Interviewer: The target is a phage tail protein from Pseudomonadota, or possibly one domain of it. Its sequence is: MTPPGTKLHRPIVRGEHTITHLQLREPSAGELRGLSLSELLQMQTTALVTLLPRVTEPPITKPEASALSAADLIALGGEVLGFLVPDQVAAMTAQATD

The starting design is a helical minibinder of 71 residues: ESVVERLIRQMERVAAIGPHSELARGALRNFRDAMRELLEEAEQGEETEEERRDKRMLRRAYREIERLLAS

The predicted pose of the binder on its target:
């Protein structure tokens, strides 16, 4: 059974199909090719639009990634941050709010 | 969890890393821009109770981001 993934604020329409959820997976080194880790950590639009086609399930195209609402793009970028900055960062975050 | 709630949770995670670092501030500006777009869409949309709650949360989060960026 596959988890449903991230729900999109504006679903992607492909003719008769509608993609309502995208599941992200951890990028490989090849999937990060041509991308700055700094740009991804800042969630820059061009970096995210380039990466998402490589790591989404179902895979989306670059035009589809470019057409995402800003909310969806940034929410998916937050999921990418979780892969690039592991649980150690989450623990530091919990301490910082103390 | 709605898109709005997810965005706010992720924004808080970034802010807790260190809102004065250039990396975190870059991400916060992107959160600000995304929340602005959502608020603009909400001004044009039908207002259900869920949409009103989301707008309140978005406005609060938007002000918090601006406060953090101004500090």
């Amino acid at each position: 059974m596959t988890p449903p993934g991230t729900k999109l604020h504006r679903p992607i329409v492909r003719g008769e199909h509608t993609i309502t959820h995208l599941q992200l997976r951890e990028p490989s080194a090849g999937e990060l090719r041509g991308l700055s880790l700094s740009e991804l950590l800042q969630m820059q639009t061009t970096a995210l639009v380039t990466l998402l086609p490589r790591v989404t399930e179902p895979p989306i195209t670059k035009p589809e990634a470019s057409a995402l609402s800003a909310a969806d793009l940034i929410a998916l970028g937050g999921e990418v941050l979780g892969f690039l900055v592991p649980d150690q960062v989450a623990a530091m975050t919990a301490q910082a709010t103390d | 969890e709605s898109v709005v709630e997810r965005l706010i949770r992720q924004m808080e995670r970034v802010a807790a890393i260190g809102p004065h670092s250039e990396l975190a501030r870059g991400a916060l500006r992107n959160f600000r821009d995304a929340m602005r777009e959502l608020l603009e869409e909400a001004e044009q949309g039908e207002e259900t109770e869920e949409e009103r709650r989301d707008k309140r949360m978005l406005r609060r989060a938007y002000r918090e981001i601006e406060r953090l960026l101004a500090s």

Which part of the target are we looking at?

Designer: A mostly helical surface that includes target residues S38 to T45 and S69 to E79, along with a loop around H9 and a helical stretch from Q88 to M92. Every structure and outcome here is a computed prediction, with nothing measured in a lab.

Interviewer: The first round puts A34K into the binder's second helix. How does it fare?

Designer: It ranks lower than the starting design, so alanine stays. Neither version is placed reliably on the target, which leaves no contacts to explain the difference.

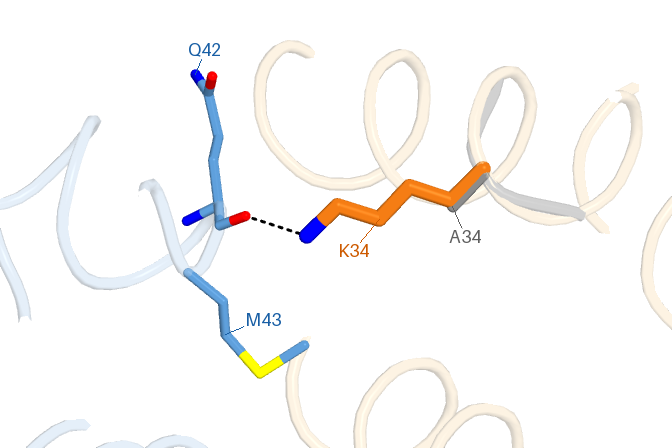
A34K near target Q42 and M43, with the old binder laid onto the new pose, the old side chain gray, the new one orange and target residues blue. The close-ups each come from a single predicted structure, whose polar contacts are dashed; a bond that most other predictions lack is treated as absent in the text.

Interviewer: What about E37N, one turn along that helix?

Designer: It also scores below the start and is dropped. Asparagine shortens the side chain and removes a negative charge, but both poses are uncertain, so the cause is unclear.

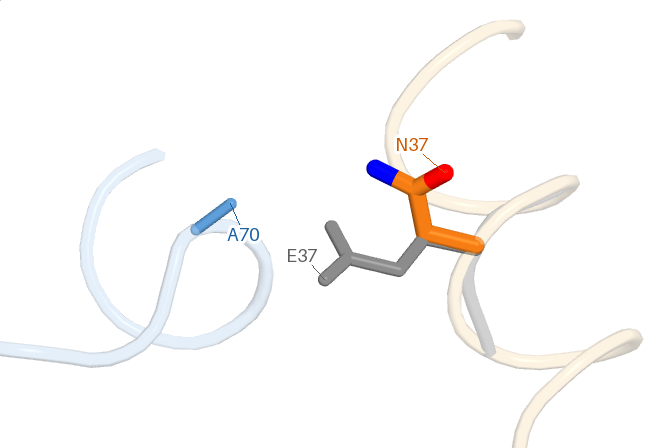
E37N near target A70, with the old binder laid onto the new pose.

Interviewer: And D33V, in the same helix?

Designer: That ranks higher and becomes the running best. The binder now has a well-defined pose, although its V33 only grazes target A70. So slight a contact hardly explains the gain. Removing a charge beside a nonpolar patch may help, as may losing aspartate, which is a poor helix former.

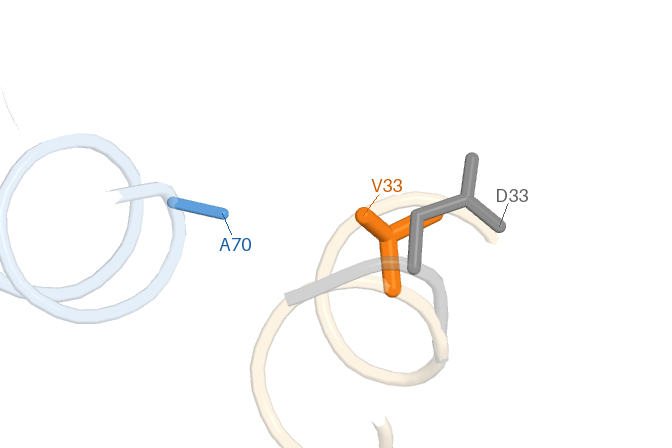
D33V beside target A70.

Interviewer: With V33 carried forward, what does E66D do in the third helix?

Designer: It ranks about level with the running best and is not kept. Both side chains are acidic and neither makes a lasting contact with the target, so there is probably little at the interface to disturb.

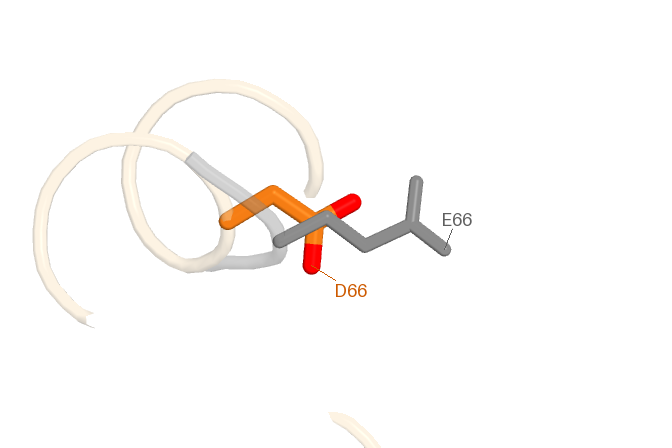
E66D, with no target residue close enough to be drawn.

Interviewer: Back in the second helix, how does L38N do?

Designer: Predicted binding is far weaker. Binder L38 rests against target H9 and A71, whereas the asparagine variant has no dependable pose. Leucine offers a nonpolar surface to a histidine ring and an alanine methyl group, and a smaller, polar amide probably cannot stand in for it.

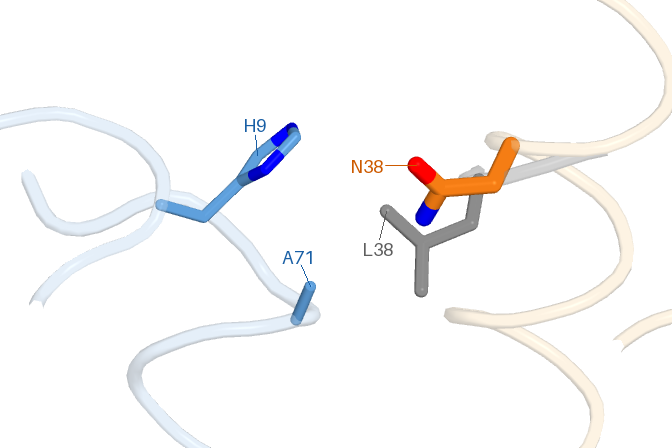
L38N with target H9 and A71, the variant laid onto the earlier design's pose.

Interviewer: The next round combines Q10E and R13Y in the first helix with A27V in the second. What happens?

Designer: The combination scores far below the running best, and its placement becomes uncertain. Beforehand, binder Q10 lies against target G78, binder A27 meets target Q42, and binder R13 has no consistent partner. A new negative charge near target E79 could be unfavorable, or valine could crowd target Q42, but no single mutation can be blamed.

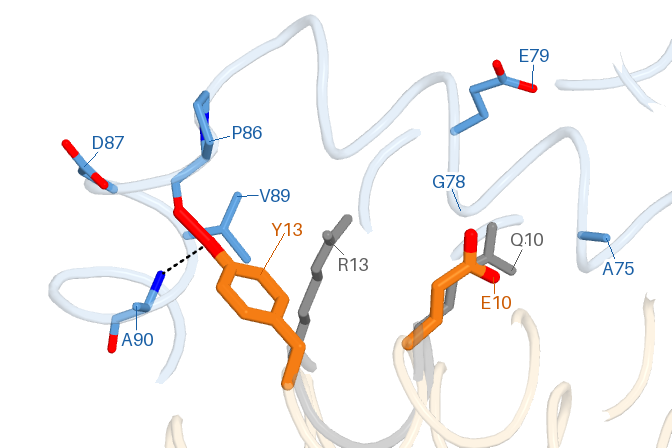
R13Y and Q10E, with target residues including A75, G78, E79 and V89.

Interviewer: What comes of reversing a charge with E37R?

Designer: It underperforms in silico by a wide margin. In the running best, binder E37 sits against target S69 and A70 and hydrogen bonds to the backbone of A70 and A71. A carboxylate suits the exposed backbone NH groups at the start of a helix. Arginine cannot accept those bonds, which may be why the variant has no clear pose.

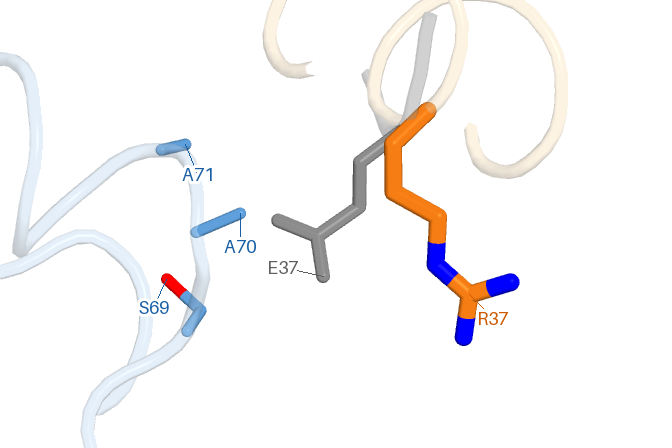
E37R with target S69, A70 and A71, the variant laid onto the earlier design's pose.

Interviewer: Position 34 comes up again, as A34P. What is the result?

Designer: It ranks lower. Binder A34 touches target I74, and proline reaches target A70 and A71 as well. Elsewhere, though, binder N30 loses its packing against target M43, as does binder E37 against target A70. Proline probably distorts the helix, so touching more of the target locally can come at the neighbors' expense.

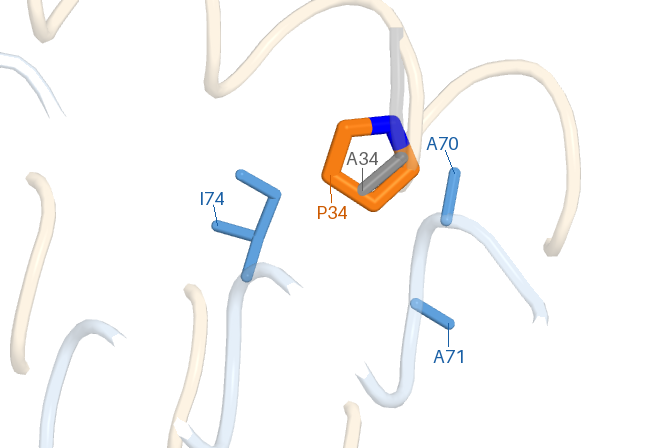
A34P beside target A70, A71 and I74.

Interviewer: How about L7Y in the first helix?

Designer: Predicted binding becomes much weaker. Binder L7 nestles among target A71, I74 and A75, a compact nonpolar patch. With tyrosine, the binder can no longer be placed with confidence. The likely difficulty is fitting a long, rigid ring and its hydroxyl into a space that suits leucine.

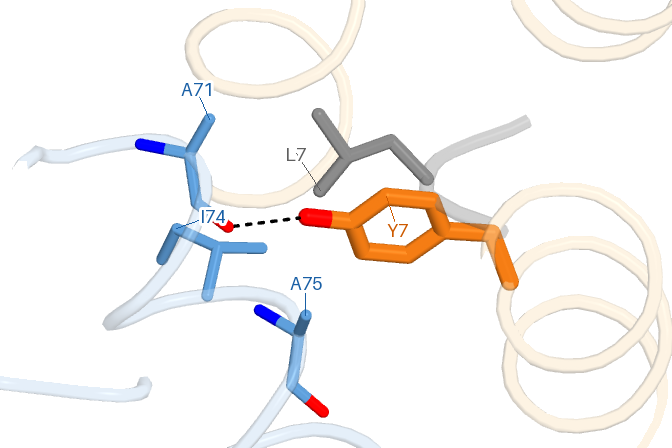
L7Y with target A71, I74 and A75.

Interviewer: And L7A together with A16R in that helix and L23S in the second?

Designer: That set ranks far lower and has no settled pose. It trims binder L7 and also binder L23, which lies against target S38, L41 and Q42, while binder A16 has no regular contact to lose. Giving up two packing leucines is a plausible cause, though this round cannot separate the mutations.

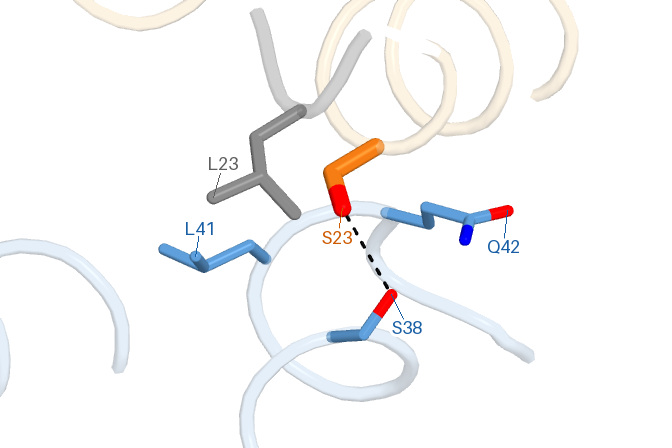
L23S with target S38, L41 and Q42.

Interviewer: What does an aromatic side chain do in L38Y?

Designer: It scores far below the running best. The leucine's packing against target H9 and A71 gives way to an unreliable pose. Since both the smaller asparagine and the larger tyrosine fare badly, this position seems to need leucine's shape as well as its nonpolar character.

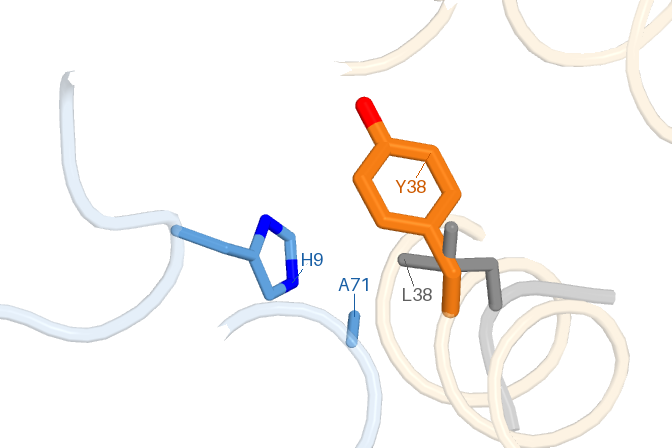
L38Y beside target H9 and A71.

Interviewer: Next come G26A, N30Q and L38V, all in the second helix. How do they do?

Designer: Together they underperform heavily in silico, so the running best still carries only D33V. In that design, binder G26 just brushes target Q42, and binder N30 hydrogen bonds to the Q42 backbone while touching target M43 and I74. The variant has no trustworthy pose. Replacing binder L38 is a suspect, given the earlier rounds, but its effect is not isolated.

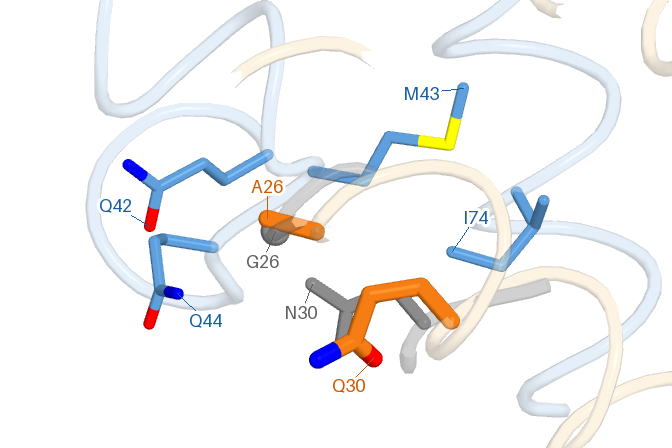
N30Q and G26A with target Q42, M43, Q44 and I74.

Interviewer: What about N30Q alone?

Designer: It outperforms the running best in silico and is carried forward. Binder Q30 keeps the packing against target M43 and I74, but its hydrogen bond moves from the backbone of target Q42 to that of M43. The extra methylene may let the amide reach a better geometry. This also suggests that the previous round suffers from G26A, L38V or the combination, since glutamine by itself helps.

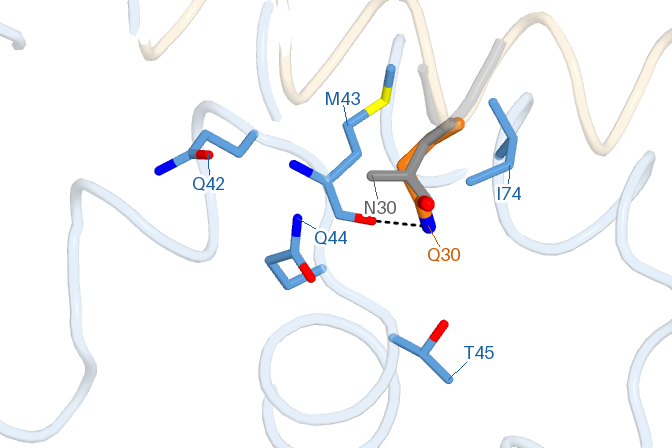
N30Q with target Q42, M43, Q44, T45 and I74.

Interviewer: On that background, what happens with V3I and R13A in the first helix, plus M57R in the third?

Designer: Predicted binding is stronger, and all three join the running best. Binder I3 meets target H9 and A71 as valine does, with a little more nonpolar bulk. Binder A13 touches target M92, where arginine has no stable contact, and binder I17 gains a contact with target Q88. Position 57 has no persistent target partner in either form. A smaller residue at 13 may let the first helix settle closer, but the credit belongs to the set.

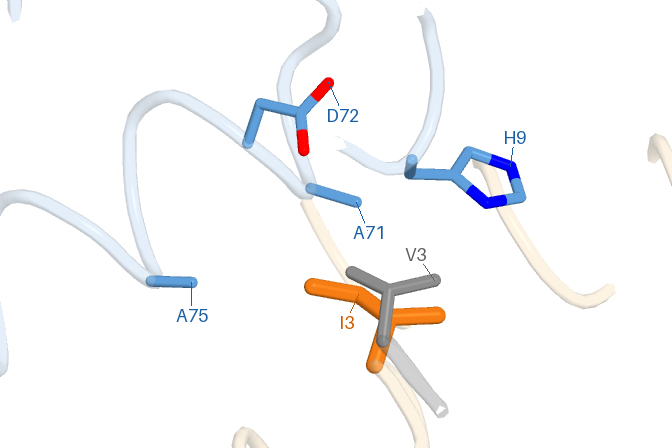
V3I with target H9, A71, D72 and A75.

Interviewer: What of E12R in the first helix, G18M in the following loop and L23I in the second helix?

Designer: The ranking is essentially unchanged, and the running best stays. Binder positions 12 and 18 make no sustained target contact before or after. Binder I23 keeps the leucine's contacts with target L41 and Q42 but loses S38, which hints that this spot tolerates a similar nonpolar side chain.

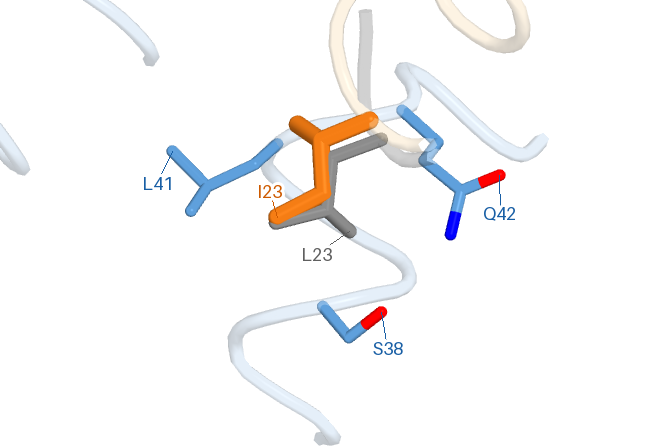
L23I with target S38, L41 and Q42.

Interviewer: And Q10N, in the first helix?

Designer: It scores below the running best, so glutamine remains. By now binder Q10 hydrogen bonds to the backbone of target A75 as well as touching G78. Asparagine keeps the G78 contact but loses the bond, probably for lack of reach. Binder I3 gains target A75, while binder L7 loses target A71 and binder I17 loses target Q88, suggesting that the helix shifts.

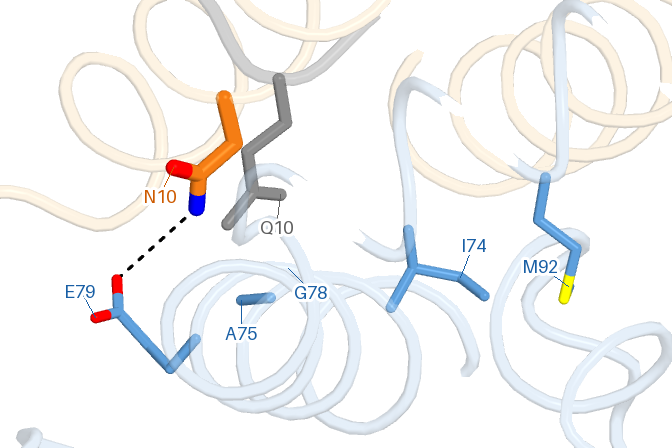
Q10N with target I74, A75, G78, E79 and M92.

Interviewer: Which design is best overall?

Designer: The one carrying V3I, R13A, N30Q, D33V and M57R. It ranks far higher than the start, and its interface is predicted with confidence. Its sequence is: ESIVERLIRQMEAVAAIGPHSELARGALRQFRVAMRELLEEAEQGEETEEERRDKRRLRRAYREIERLLAS

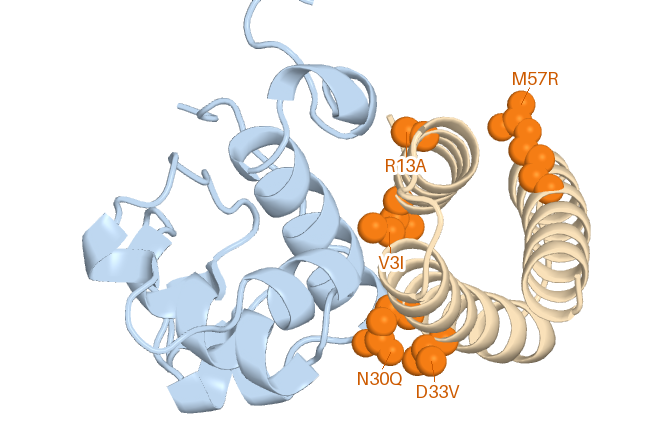
The whole final complex, with the target pale blue, the binder pale orange and side chains that differ from the start as orange spheres.

Interviewer: So what does this target want from a binder?

Designer: The predictions favor two helices presenting closely fitted nonpolar side chains. Binder L7, F31 and A34 gather around target I74, while binder I3 and L38 cover target H9 and A71. Binder L23 and A27 meet target Q42, and binder A13 and I17 extend the interface to target M92 and Q88. At the edge, valine is preferred to aspartate at binder position 33.

They also favor polar side chains long enough to reach the target's backbone: glutamine at binder position 10 for target A75, glutamine at 30 for M43, and glutamate at 37 for A70 and A71. Binder E41 adds a modelled hydrogen bond to target H9 and a salt bridge with target R10, though no round tests it.

The changes to avoid in the binder, on these predictions, are tyrosine at 7 or 38, asparagine at 10, 37 or 38, arginine at 37, and lysine or proline at 34.